Target, an HTH cro/C1-type domain-containing protein from Ligilactobacillus agilis: MFDSKNRVRELRLNYKMTQDDLANILNVKRNQVSRIETGQRALTLENMWVLADYFHVSIDYLVGRDDYI

Starting binder, a nanobody: QVQLQESGGGLVQAGGSLRLSCTTSGLTDSIYFMSWFRQAPGEEREFVGAIDVKDGDTDYADSVKGRFTISRDNAKNTFYLQMNSLKTEDTAVYYCAAEVLLGPGSSFVEEYWGQGTQVTVSS

The site is largely helical and rich in positive charge, with target R9, R12, K16, R30 and R35 among its polar and nonpolar side chains. The binder, numbered sequentially along its chain, meets these with acidic residues in CDR2 and CDR3, while CDR1 rests against target T18 and Q19. All structures here, and all judgments of whether binding rises, falls or holds, are computed rather than measured.

Step 1 combines Y32H and F33D in CDR1 with E99M and F108V in CDR3. Predicted affinity decreases sharply. The original residues touch target T18, Q19, L13 and K16, and E99 forms a salt bridge with target R12. The variant cannot be placed reliably, and no single mutation can be blamed.

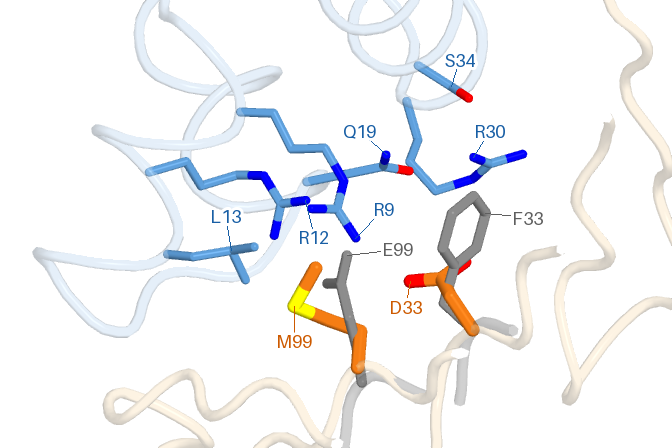
E99M and F33D, overlaid on the earlier pose near target R12, L13 and Q19, with old side chains gray, new ones orange and target residues blue. In every panel, a dashed line is a polar contact in that particular model; the text counts only contacts that most of the models share.

Step 2 makes D57N in CDR2, and predicted binding is much weaker. Aspartate pairs with target R30, whereas the asparagine variant has no dependable pose. The two side chains are nearly the same shape, which suggests that the charge matters.

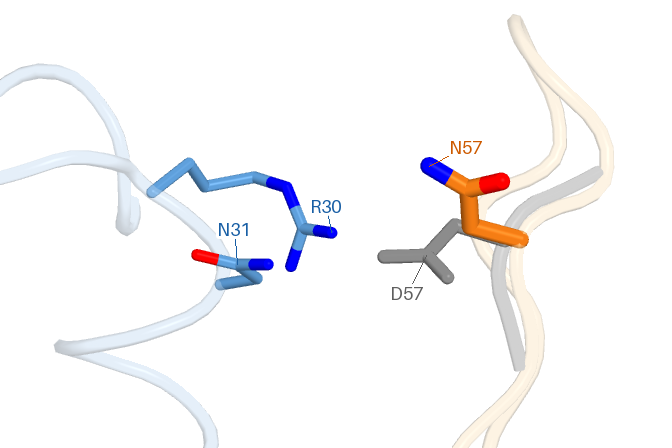
D57N, overlaid on the earlier pose beside target R30 and N31.

Step 3 brings F33L together with L101I, F108N and E110I in CDR3. It comes out far behind in the prediction. F33 lies against target Q19, L101 grazes T18, and F108 and E110 hold K16. The new pose is uncertain, so losing the E110 salt bridge is only one possible cause.

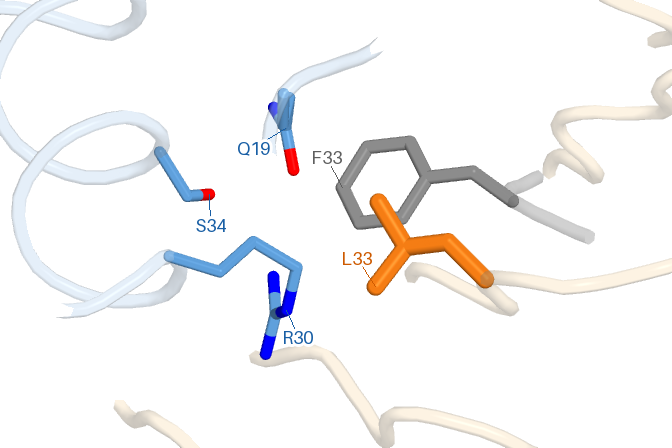
F33L with target Q19, R30 and S34.

Step 4 is K54R in CDR2. Predicted affinity increases. The lysine has no lasting contact, but arginine forms a salt bridge with target D20, and binder Y32 gains a hydrogen bond to the Q19 backbone. Arginine's longer reach and broad charged end probably explain the pairing, which seems to outweigh its nearness to the positive target R30. K54R enters the running best.

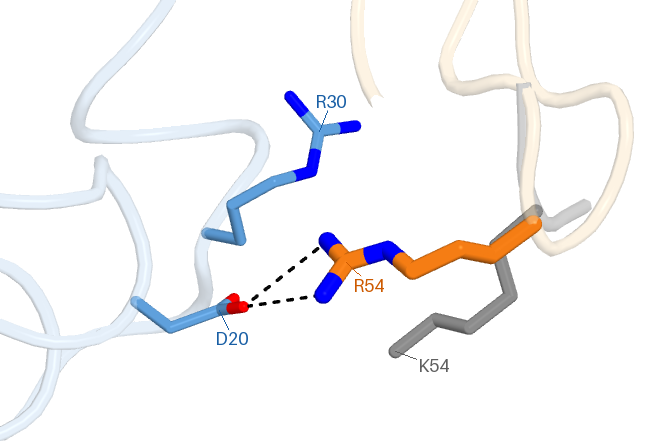
K54R with target D20 and R30.

In step 5, D57Y falls far behind the running best in the prediction. Tyrosine rests on target N31 and gives up the R30 salt bridge. Binder D55 picks up R30, but D59 loses its hydrogen bond to target Q40. Both neutral replacements at 57 fare badly, pointing to a need for negative charge.

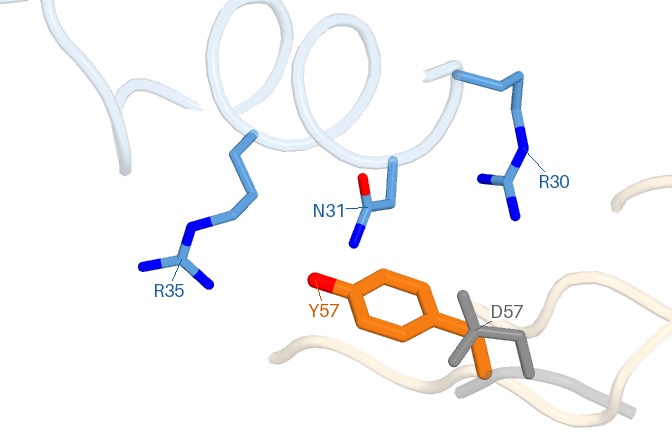
D57Y with target R30, N31 and R35.

Step 6 tries R54S, and predicted affinity drops steeply. The bridge to target D20 disappears, as does Y32's bond to the Q19 backbone. Short, neutral serine apparently cannot replace arginine's reach and charge.

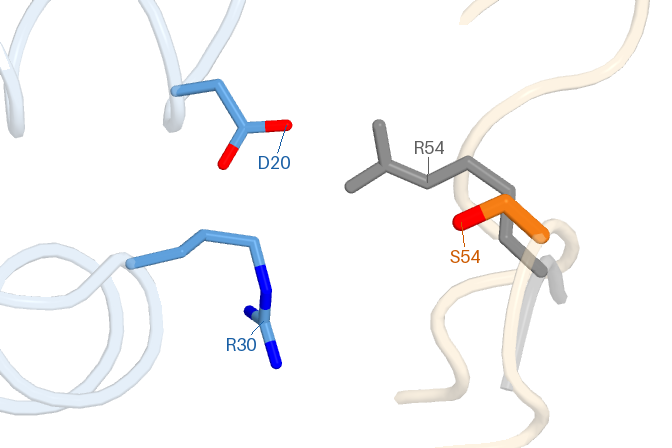
R54S with target D20 and R30.

Step 7 introduces V109D in CDR3. Predicted binding is far weaker. Valine lies against the target loop of K16, M17 and T18, and its backbone hydrogen-bonds to that of K16. No trustworthy pose remains with aspartate, perhaps because burying a charge in this close fit is costly, even beside a lysine.

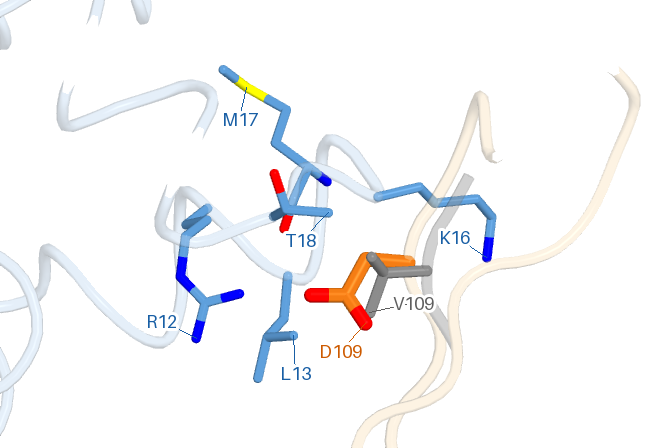
V109D, overlaid on the earlier pose by target K16, M17 and T18.

Step 8 groups Y32G, F33Y, R54Q and F108M, and predicted affinity decreases greatly. Y33 adds a hydrogen bond to target S34, and M108 still touches K16. However, G32 leaves target T18 and Q19, Q54 leaves D20, and binder V109 slips off M17. The loss at 54 echoes step 6, though its share is not isolated.

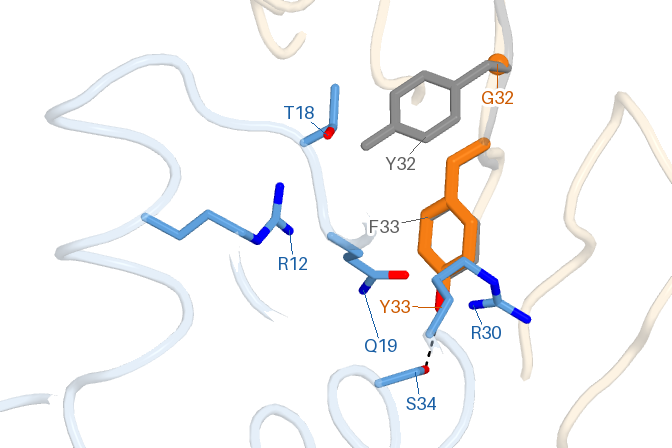
F33Y and Y32G with target T18, Q19 and S34.

Step 9 makes F33R, which comes out ahead in the prediction. Phenylalanine only leans on target Q19, while arginine keeps that contact and hydrogen-bonds to Q19 and S34. CDR2 also gains salt bridges from D55 to target R30 and from D57 to R35, and a hydrogen bond from D59 to S34. This polar network plausibly offsets putting a positive charge near target R12 and R30. F33R is carried forward.

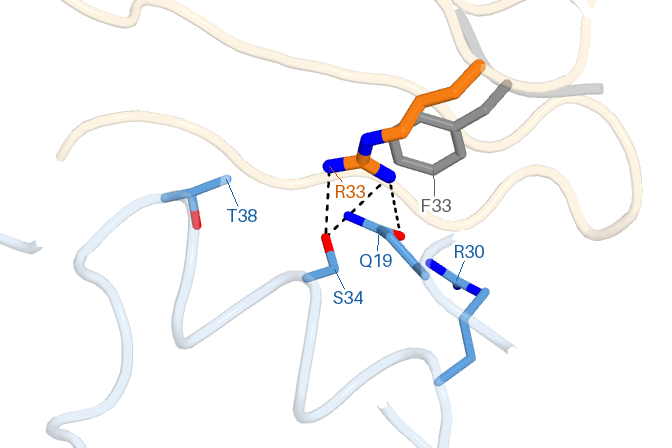
F33R with target Q19, R30, S34 and T38.

Step 10, S35E in CDR1, leaves predicted affinity about the same. Serine only brushes target R9, and glutamate forms a salt bridge with it. But binder E99, which by now also pairs with R9, loses that bridge, so the arginine seems merely to swap partners. The mutation is not kept here.

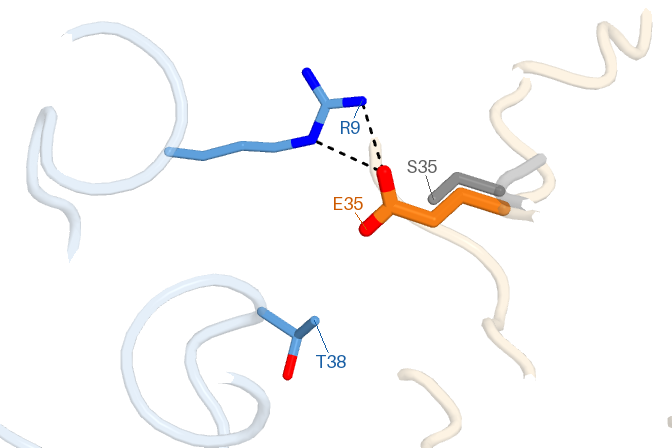
S35E with target R9 and T38.

Step 11 combines D59P, F108A, V109A and E110D. Predicted binding weakens greatly. D59 engages target S34, R35 and T38, and the CDR3 residues hold the K16 loop. Both regions are disturbed at once, and without a credible pose their effects cannot be separated.

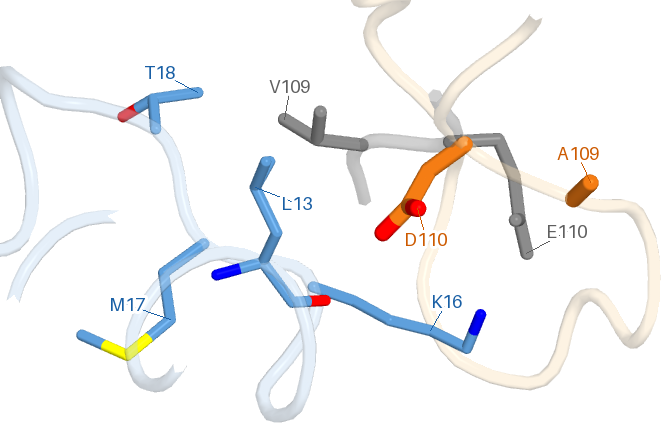
V109A and E110D, overlaid on the earlier pose near target K16, M17 and T18.

With E99D in step 12, predicted affinity decreases sharply. Glutamate bridges target R9 and R12 and lies against L13; the aspartate variant cannot be positioned with confidence. The charge is preserved, so the shorter reach is the likely problem.

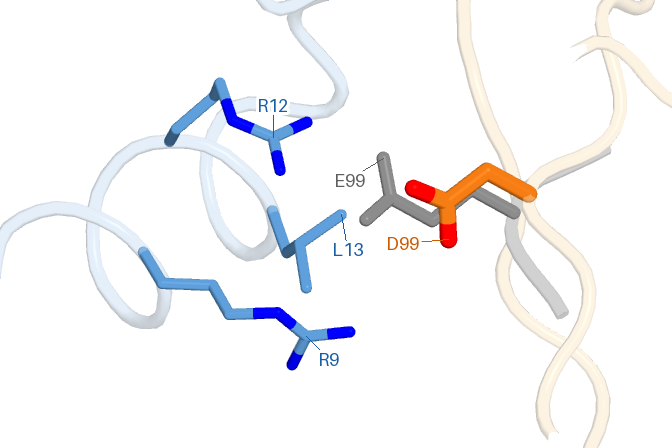
E99D with target R9, R12 and L13.

Step 13 is P104S in CDR3, and predicted binding is essentially unchanged. Neither residue makes sustained contact with the target. Proline stays.

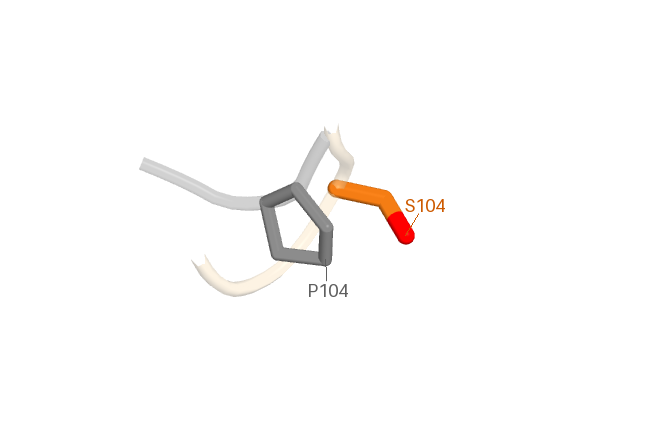
P104S, with no target residue close enough to draw.

Step 14 brings together Y32S, S35E, E99Q and F108V. Predicted binding is stronger. S32 gives up tyrosine's contacts with target T18 and D20, while V108 still rests on K16. Binder E35 bridges target R9, despite lying near the negative target E37. Q99, as long as glutamate, stays against L13 and hydrogen-bonds to R12 in place of the old salt bridges. A neutral 99 may relieve the competition for R9 suggested by step 10, but no mutation can be credited alone. All four join the running best.

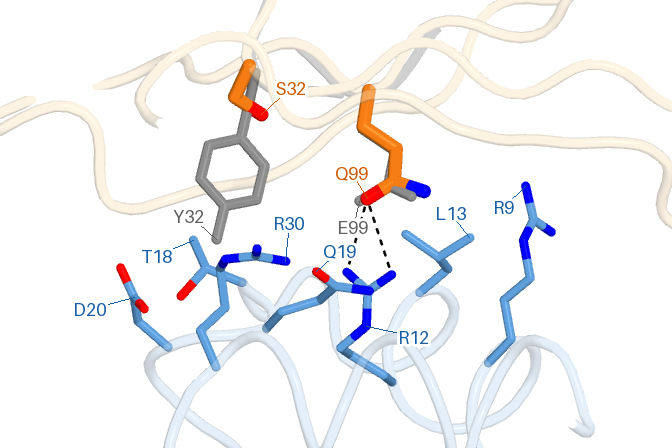
E99Q and Y32S with target R9, R12, L13, T18 and D20.

Step 15, E111W in CDR3, comes out far behind in the prediction. Glutamate pairs with target R9, and the tryptophan variant has no reliable placement. Lost charge, added bulk or both may be responsible.

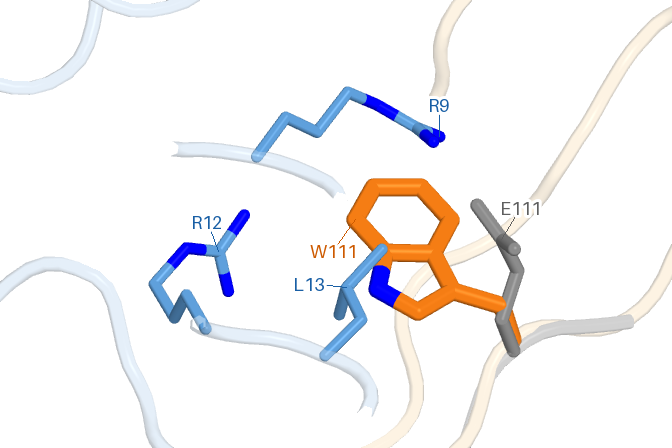
E111W, overlaid on the earlier pose near target R9, R12 and L13.

Step 16 tries P104S on the current running best, and predicted affinity holds roughly level. The position still has no regular target partner, and proline is retained.

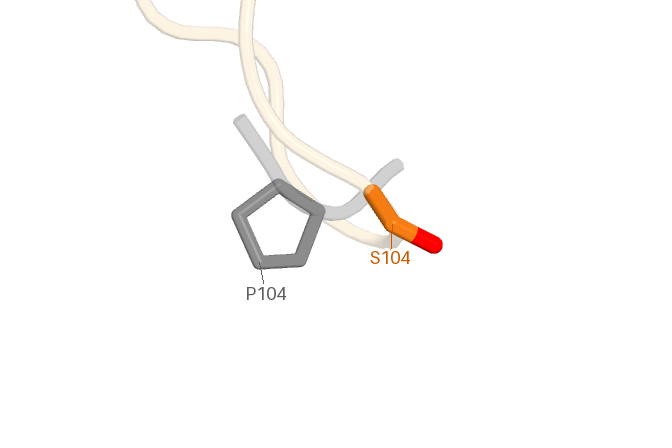
P104S, with no target residue near enough to show.

Step 17 makes T58Q in CDR2, with little change in predicted binding. Both side chains only skim target R35, so there seems little to gain or lose. Threonine remains.

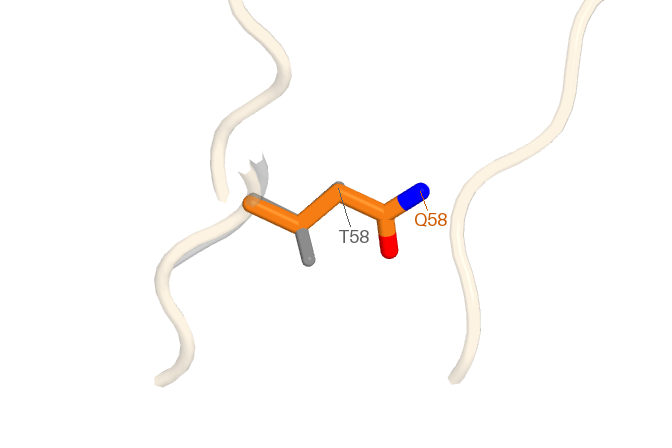
T58Q, with no target residue within drawing range.

Step 18 combines R54S, D55L, D59E and V109D, and predicted affinity decreases heavily. The original residues engage target D20, R30, R35 and the K16 loop, and the variant yields no convincing pose. R54S and V109D were each damaging alone, so little can be concluded about the other two.

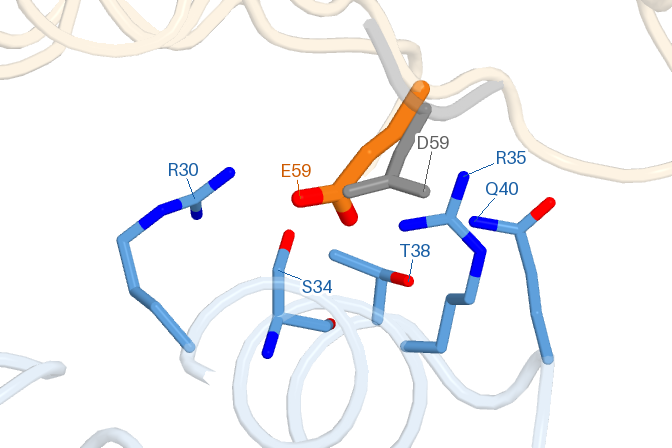
D59E, overlaid on the earlier pose near target S34, R35 and T38.

The best design overall is that of step 14, carrying Y32S, F33R, S35E, K54R, E99Q and F108V. Its interface is modelled with confidence, and it comes out far ahead of the start in the prediction.

Final sequence: QVQLQESGGGLVQAGGSLRLSCTTSGLTDSISRMEWFRQAPGEEREFVGAIDVRDGDTDYADSVKGRFTISRDNAKNTFYLQMNSLKTEDTAVYYCAAQVLLGPGSSVVEEYWGQGTQVTVSS

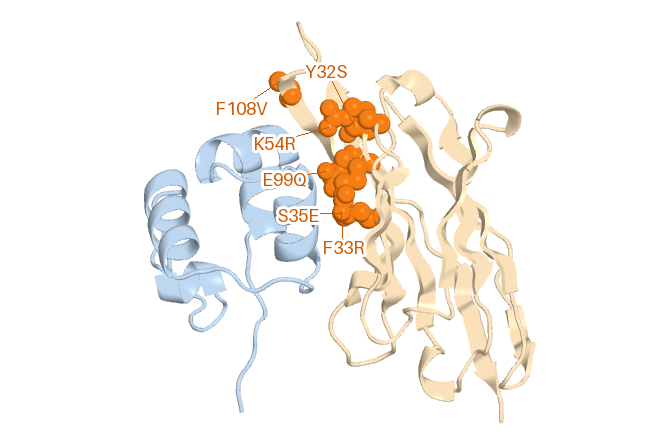
The final complex, with the target pale blue, the binder pale orange and side chains that differ from the start as orange spheres.

The predictions favor a binder that meets this target's positive charges with well-placed acids: D52, D55 and D57 around target R30, D57 and D59 at R35, E35 and E111 at R9, and E110 at K16. Of these, D57 and E111 have the support of single substitutions. Arginine is favored at binder 54, to reach target D20, and at 33, to hydrogen-bond with Q19 and S34.

Binder 99 appears to need a long polar side chain for target R12 and L13, with glutamine serving when E35 is present. Valine at 109 fits the K16 loop, and framework F37 and F47 rest on target R9 and T38. Positions 58 and 104 tolerate the changes tried, and the best design manages without aromatic rings at 32 and 108. The predictions argue against neutralizing 57, shortening 54 or 99, putting aspartate at 109, or replacing the acid at 111 with a bulky ring.